Researcher: A tryptophan sits on a loop beside two helices of our target, a 2'-5' RNA ligase from Actinomycetes.

The target sequence is: MHALVVFFDAEADAKVRDLWRRVGATFERPPHLTYAVAGTIGPKVRAELREDLSRLWLPDLWLHTLGTFSATENVLHLGAVVDSELLAVHSAIHDVLAGRVKNPSAYYLPGTWVPHCTLLHGTTDEETVRAFAALHPVEPIRAKVREMAVVDTQTGGIDPLRKASTAPR

The starting minibinder, 64 residues long, is: MRIVDLFERGRKNAFAYIVLEMERNGEIPYDDGPMEDVIERLMEKLGPESLINRARKLFGDDFR

Predicted structure:
């Protein structure tokens, strides 16, 4: 599968990794927030994403709310504060993806997206509650975006779409 | 409303998205200038209330 993600500045990255250590989480990829997931995001779609994303500001993320997804996976996470700046980037991405990618994940579509950074998953109910208790109350993390990229979740390959070191063109 | 008021209120991406949408829809021609300048030209042409109302339709009544 392909995931469109942002990675954080070094300070925010380190803060999330500290939370991972406190709950015993280990992950192959750096801390990130996911804007979209699909089976395949092809090169032509990525070129259009690069063009449109070059004309937007990549907003800071307020990783604020300690929460769990109740439905299926015992995902412990930090929820990001939702505002029009974040939603504009999300809408721009999904305007390009809509009808042009195979097997889009419904969890990341407009109207159903809960923006977050994962702290732990794949644990029992009891382990999840214990991890929540170990972290609460969590200090909010202000994350600056270092990079936006497409990640191949099978190979771990990373295709950068935008560096956040520059203003919109 | 002035462009400086938009940026002080944290609305710049909402209006940037409107530019992208209007260009895609053919409502305005593509303008490859810096997005801050593109927003300013669009606001001068259409007035800030037109852009605010469009943003409210896209992002809701509490748009800021």
């Amino acid at each position: 599968m392909h995931a469109l993600v942002v990675f954080f500045d070094a300070e925010a990255d380190a803060k999330v990794r500290d939370l991972w250590r406190r709950v015993g989480a280990t992950f192959e990829r750096p801390p990130h927030l996911t804007y979209a997931v699909a089976g395949t995001i092809g090169p032509k779609v990525r070129a259009e994403l690069r063009e449109d994303l070059s004309r937007l500001w990549l907003p800071d993320l307020w990783l604020h709310t300690l929460g769990t997804f109740s439905a299926t996976e015992n995902v412990l996470h930090l929820g990001a504060v939702v505002d029009s700046e974040l939603l504009a980037v999300h809408s721009a991405i999904h305007d390009v993806l809509a009808g042009r990618v195979k097997n889009p994940s419904a969890y990341y579509l407009p109207g159903t997206w809960v923006p977050h950074c994962t702290l732990l998953h794949g644990t029992t109910d009891e382990e999840t509650v214990r991890a929540f208790a170990a972290l609460h109350p969590v200090e909010p993390i202000r994350a600056k975006v270092r990079e936006m990229a497409v990640v191949d979740t099978q190979t771990g390959g990373i295709d950068p779409l935008r560096k956040a070191s520059t203003a919109p063109r | 409303m002035r462009i400086v008021d938009l940026f002080e209120r944290g609305r710049k991406n909402a209006f940037a998205y409107i530019v992208l949408e209007m260009e895609r829809n053919g409502e305005i021609p593509y303008d490859d200038g810096p997005m801050e300048d593109v927003i300013e030209r669009l606001m001068e042409k259409l007035g800030p209330e037109s852009l605010i109302n469009r943003a409210r339709k896209l992002f809701g009544d509490d748009f800021r």

Modeller: That tryptophan is the target's W57. All structures and binding effects here are model predictions, and experiments might disagree. Edited residues are the binder's, and the partners they touch are the target's.

Researcher: What would you expect from I39M+F59E? I39, in helix 2, has no steady partner; F59, in helix 3, rests on S84, L87 and A88.

Modeller: Expect much weaker binding. M39 reaches W57, but E59 finds no partner and the binder's F63 leaves S84. A carboxylate probably suits that largely nonpolar patch poorly.

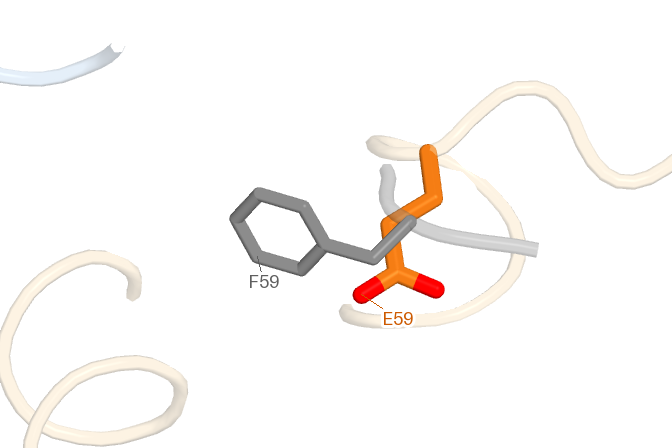
F59E, with the old binder laid onto the new pose and no target residue near enough to draw; close-ups show old side chains gray, new ones orange and target residues blue. Dashes in these pictures mark polar contacts in a single prediction; the discussion ignores those that don't recur across predictions.

Researcher: M35F+F59W: good idea or bad? M35, in helix 2, lies against R55 and W57, and F59 covers its patch.

Modeller: Bad idea; predicted binding drops sharply. W59 keeps the patch and adds S91, while F35 trades its packing for a backbone hydrogen bond with R169. That lost packing may matter, though either larger ring could be responsible.

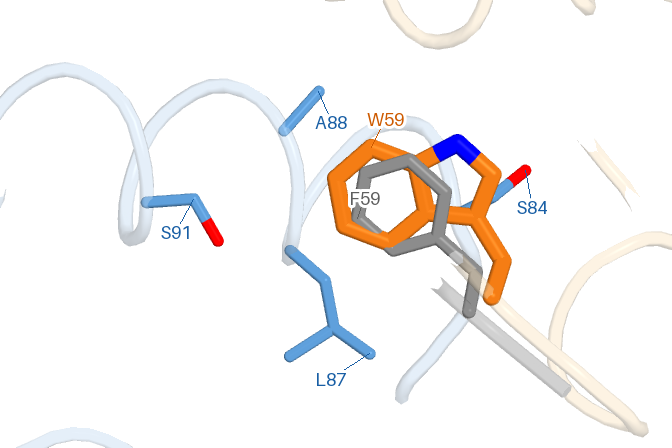
F59W with target S84, L87, A88 and S91.

Researcher: Evaluate Y17W+Y30W. Y17, in helix 1, lies across A88, S91, A92 and D95, hydrogen-bonding to D95. Loop residue Y30 touches R55 and hydrogen-bonds to E51 and R169.

Modeller: A worse binder, as modelled. W17 keeps the D95 bond but loses A88; W30 touches E51 and R55 without tyrosine's hydrogen bonds. New helix 1 contacts with S84 and E85 apparently don't compensate.

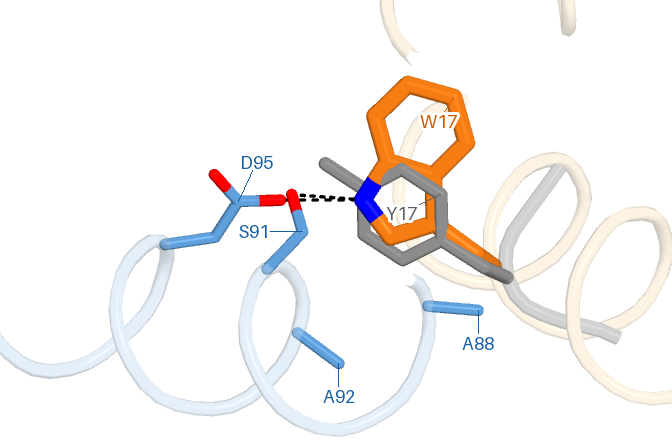
Y17W with target A88, S91, A92 and D95.

Researcher: Does G10P+P34F enhance binding? G10, in helix 1, grazes S84 and E85; loop residue P34 grazes R169.

Modeller: Yes, predicted binding improves, making this the running best. F34 lies against A167 and R169, and the binder's M35 gains P168, although some contacts go, including binder Y30's bond to E51. P10 only brushes E85. The ring may cover the target's tail while proline stiffens the helix start, but their contributions can't be separated.

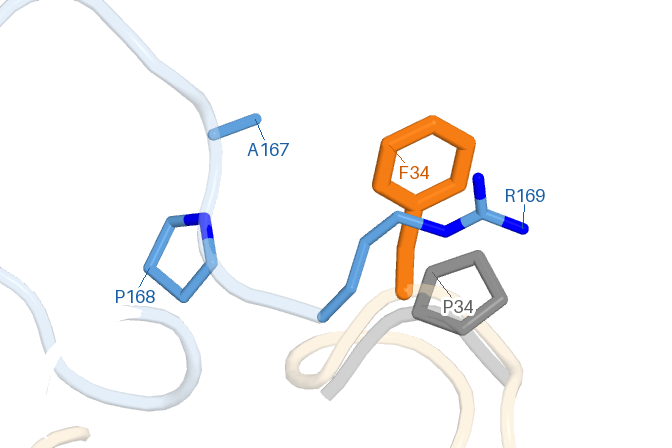
P34F with target A167, P168 and R169.

Researcher: How would A14S+Y17F change the interaction? A14, in helix 1, skims S84 and A88; Y17 touches S91 and A92 and bonds to D95.

Modeller: It would weaken it greatly, with no reliable binding arrangement predicted. Phenylalanine lacks the hydroxyl that bonds to D95, a plausible cost, though the more polar serine could contribute.

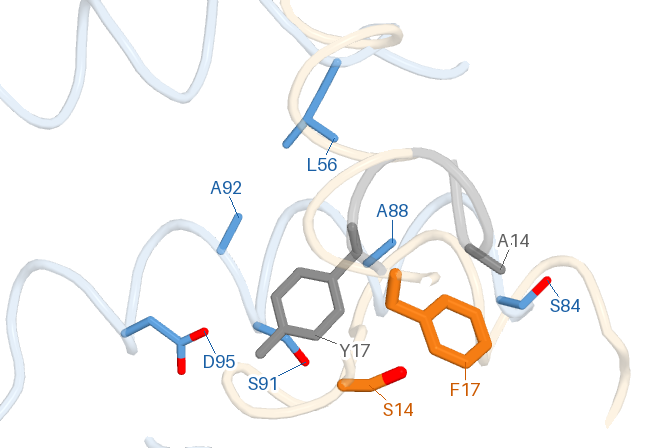
A14S+Y17F laid onto the earlier pose, with target L56, S84, A88, S91, A92 and D95.

Researcher: Is the interaction likely to be reinforced by K12N+F59I? K12, in helix 1, leans on W57, and F59 on S84, L87 and A88.

Modeller: No, likely badly undermined; the prediction settles on no convincing complex. Asparagine lacks lysine's long nonpolar stem for covering tryptophan, and isoleucine, branched near the backbone, may fit the patch poorly.

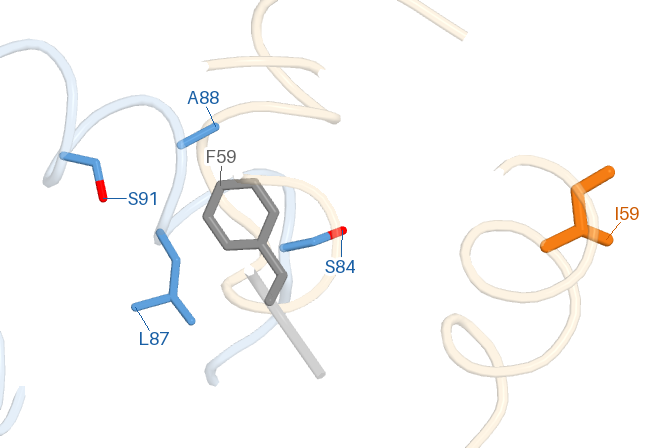
F59I laid onto the earlier pose, with target S84, L87, A88 and S91.

Researcher: What would you expect from Y30R+F59L? Y30 now just rests on R55, while F59 holds the same patch.

Modeller: Expect roughly unchanged binding, so the running best stands. R30 forms a salt bridge with E51 but lies against the like-charged R55. L59 retains only A88. Either both edits are tolerated or a gain offsets a loss.

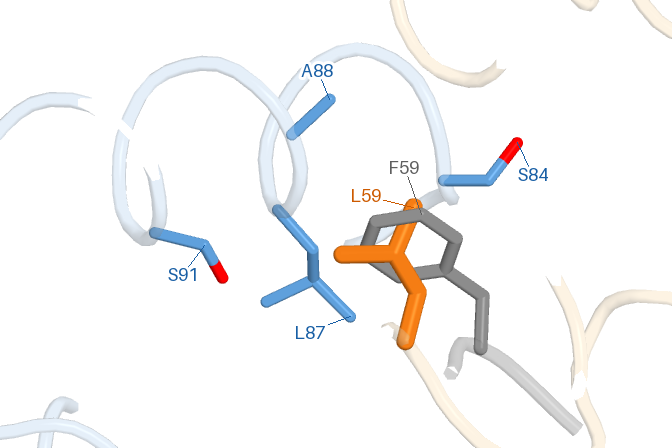
F59L with target S84, L87, A88 and S91.

Researcher: E21R+D62Y: good idea or bad? E21, in helix 1, has no steady contact; loop residue D62 hydrogen-bonds to S84.

Modeller: Good idea; predicted affinity rises, and both edits join the running best. Y62 spreads over V82, D83 and L87, with a backbone bond to S84. R21 only brushes D95, while binder Y17 regains A88 and binder R24 its salt bridge with D52. Broader aromatic packing and more positive charge near these acids may both help.

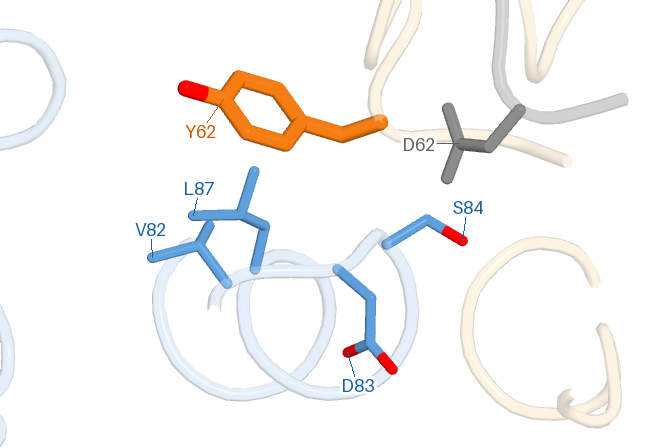
D62Y with target V82, D83, S84 and L87, the old binder laid onto the new pose.

Researcher: Evaluate N13I+E23Y, both in helix 1. N13 nestles against L56, W57 and E85, hydrogen-bonding to the backbone of W57 and E85. E23 forms a salt bridge with R55.

Modeller: A far worse binder by prediction, without a dependable placement. Isoleucine's side chain cannot hydrogen-bond and tyrosine lacks the negative charge, so either lost anchor could explain it.

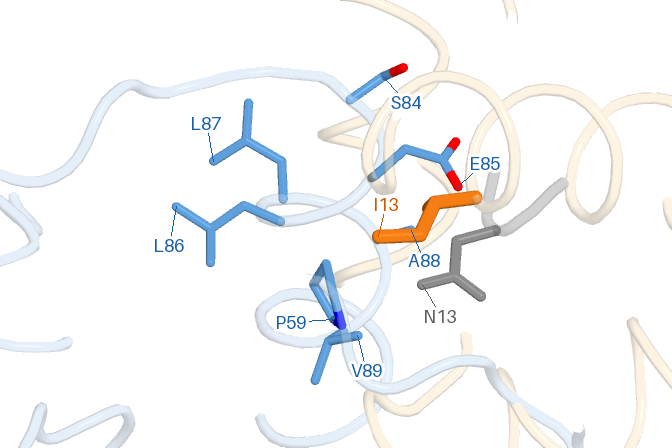
N13I laid onto the earlier pose, with target P59 and S84 through V89.

Researcher: Does R11Y+N13E enhance binding? R11, in helix 1, grazes E85, and N13 makes those backbone bonds.

Modeller: No, it greatly reduces predicted binding, and no trustworthy complex emerges. Glutamate cannot donate hydrogen bonds as an amide does. It would also put negative charge near E85 just as arginine's positive charge disappears.

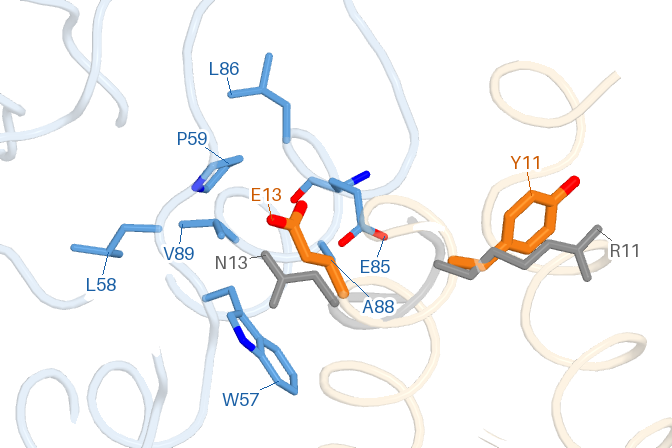
R11Y+N13E laid onto the earlier pose, with target W57, L58, P59, E85, L86, A88 and V89.

Researcher: How would E23W+F59Q change the interaction? E23 pairs with R55; F59 covers S84, L87 and A88.

Modeller: It is predicted to weaken it considerably. W23 touches R55 without a salt bridge, Q59 has no steady partner, and binder Y62 shifts from V82 toward H90 and P110. Losing both charge pairing and nonpolar cover probably loosens the fit.

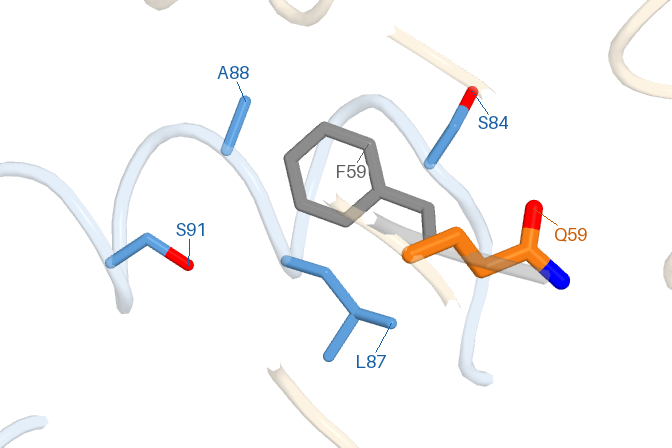
F59Q with target S84, L87, A88 and S91.

Researcher: Is the interaction likely to be reinforced by Y62H+F63Y? Y62 covers V82, D83 and L87 and bonds to S84; its loop neighbour F63 touches S84.

Modeller: No, likely left as is, and we keep the running best. Both new rings reproduce the old contacts. The bond to S84 runs between backbones, so it needn't depend on tyrosine.

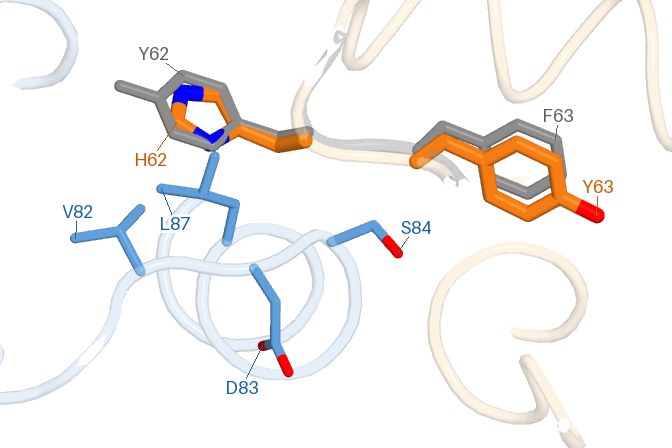
Y62H+F63Y with target V82, D83, S84 and L87.

Researcher: What would you expect from P10W+M35F? P10 brushes E85; M35 touches R55, W57 and P168, with a backbone bond to R169.

Modeller: Expect much weaker binding, with no credible docking. Both mutants containing M35F fare badly, suggesting flexible methionine fits better than a rigid ring, though neither isolates it and W10 adds considerable bulk.

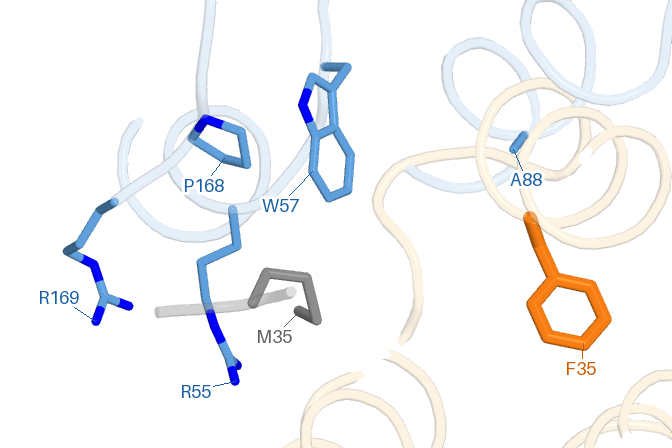
M35F laid onto the earlier pose, with target R55, W57, A88, P168 and R169.

Researcher: F34W+E36I: good idea or bad? F34 rests on R169, and E36, in helix 2, on W57.

Modeller: Neither, really. Predicted binding holds steady, and neither edit is kept. W34 touches P168 as well as R169, and I36 still meets W57, suggesting that packing there doesn't require glutamate's charge.

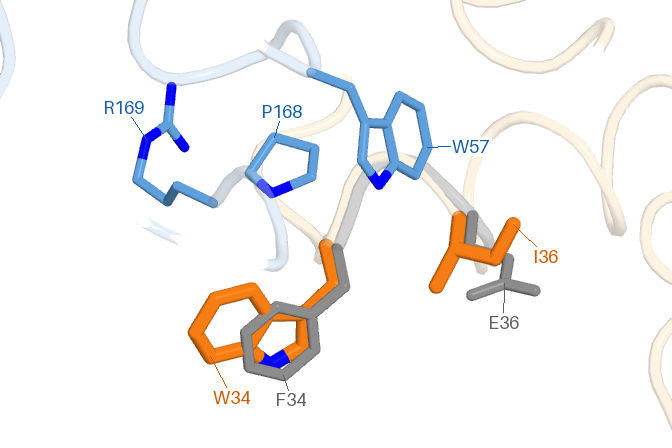
F34W+E36I with target W57, P168 and R169.

Researcher: Evaluate L6A+F59I. Loop residue L6 has no steady target contact; F59 sits on S84, L87 and A88.

Modeller: A much worse binder, as computed. Neither new residue holds the target, and binder Y62 slides from V82 and D83 toward H90 and P110. Isoleucine again appears a poor substitute, although trimming L6 might disturb the binder's own fold.

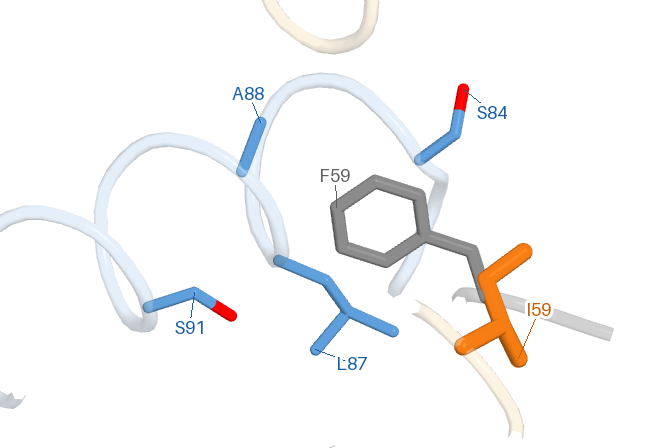
F59I with target S84, L87, A88 and S91.

Researcher: Does A14K+A16W enhance binding? In helix 1, A14's backbone bonds to E85, and A16 skims R55, L56 and W57.

Modeller: No, predicted binding falls steeply, leaving the binder's position uncertain. Both alanines lie close to the target, so much larger side chains may stop the helix from seating.

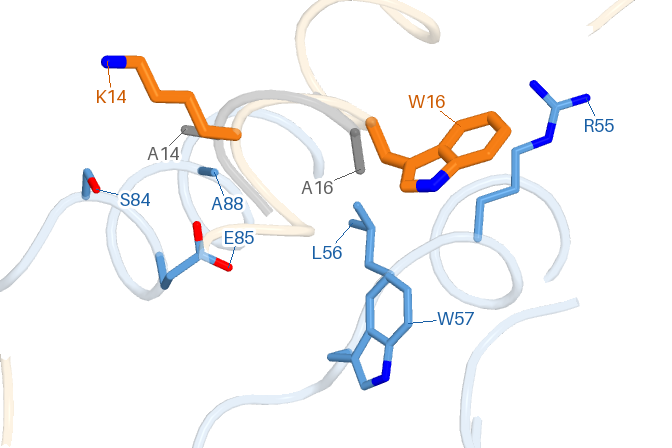
A14K+A16W laid onto the earlier pose, with target R55, L56, W57, S84, E85 and A88.

Researcher: How would R11G+A14I change the interaction? R11 grazes E85, to which A14's backbone bonds.

Modeller: It would weaken it substantially in the prediction. I14 reaches S84 and G11 only brushes S84 and E85, while binder Y17 loses A88 and binder F59 loses S84 and A88. Isoleucine may crowd those neighbours, or glycine may loosen the helix.

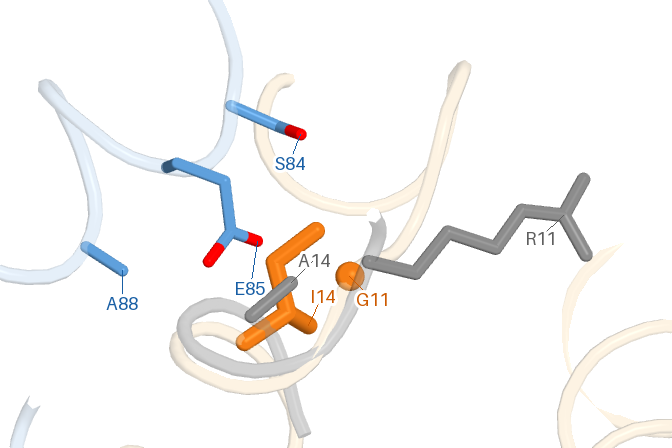
R11G+A14I with target S84, E85 and A88.

Researcher: Is the interaction likely to be reinforced by N13Q+A14V? N13 touches L56, W57 and E85, bonding to the backbone of W57 and E85; A14 also bonds to E85.

Modeller: Yes, likely reinforced, and this becomes the running best. Q13 keeps the packing and the W57 bond, and V14 meets S84. Hydrogen bonds to E85 go, as does binder M35's contact with W57, but binder R9 gains W57 and a salt bridge with E85, and binder R24 reaches V96. Glutamine preserves the amide and valine may add packing without crowding, though neither can be credited alone.

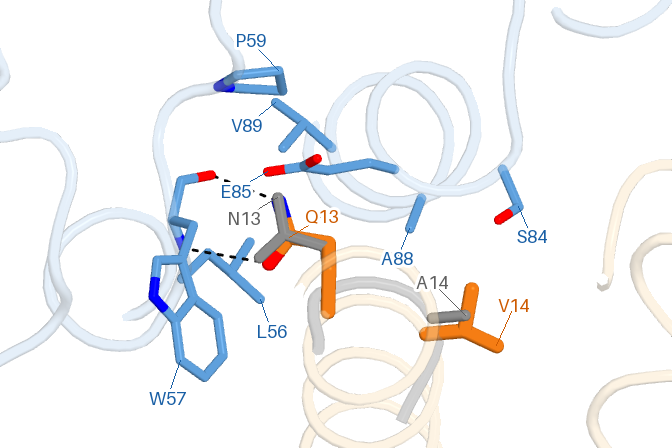
N13Q+A14V with target L56, W57, P59, S84, E85, A88 and V89.

Researcher: Which design is best overall?

Modeller: The one carrying G10P+N13Q+A14V+E21R+P34F+D62Y. It has a confidently modelled interface and is predicted to bind far better than the start.

Its sequence is: MRIVDLFERPRKQVFAYIVLRMERNGEIPYDDGFMEDVIERLMEKLGPESLINRARKLFGDYFR

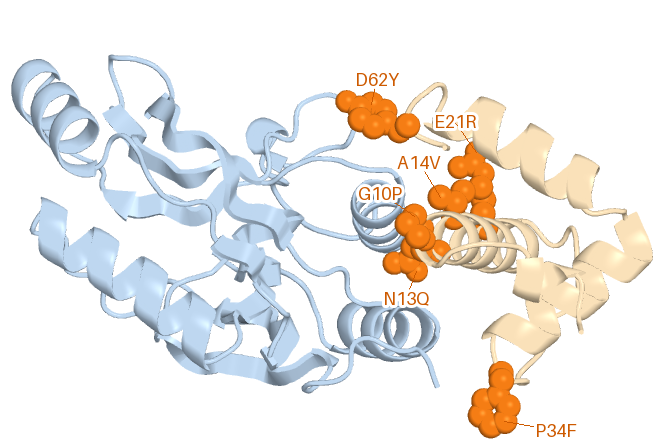
The final complex, target pale blue and binder pale orange, with side chains that differ from the start as orange spheres.

Researcher: What does this target want from a binder?

Modeller: The edits came in pairs, so single-position preferences are inferences. Around target W57, the predictions favor an amide at binder position 13 to bond with the backbone, and long side chains at 9, 12 and 36 against the ring. Target R55 suits glutamate at 23, with tyrosine at 30 and methionine at 35 alongside. Arginines at 9 and 24 complement the target's acidic E85, E48 and D52.

Along the target helix from S84 to D95, they favor tyrosine at 17, alanine or valine at 14, and phenylalanine at 59, where leucine may be tolerated. Rings at 34 and 62 extend the interface to target R169 and V82.

They argue against glutamate or isoleucine at 13, large side chains at 14 and 16, aromatic replacements at 23 and 35, and glutamate, glutamine or isoleucine at 59.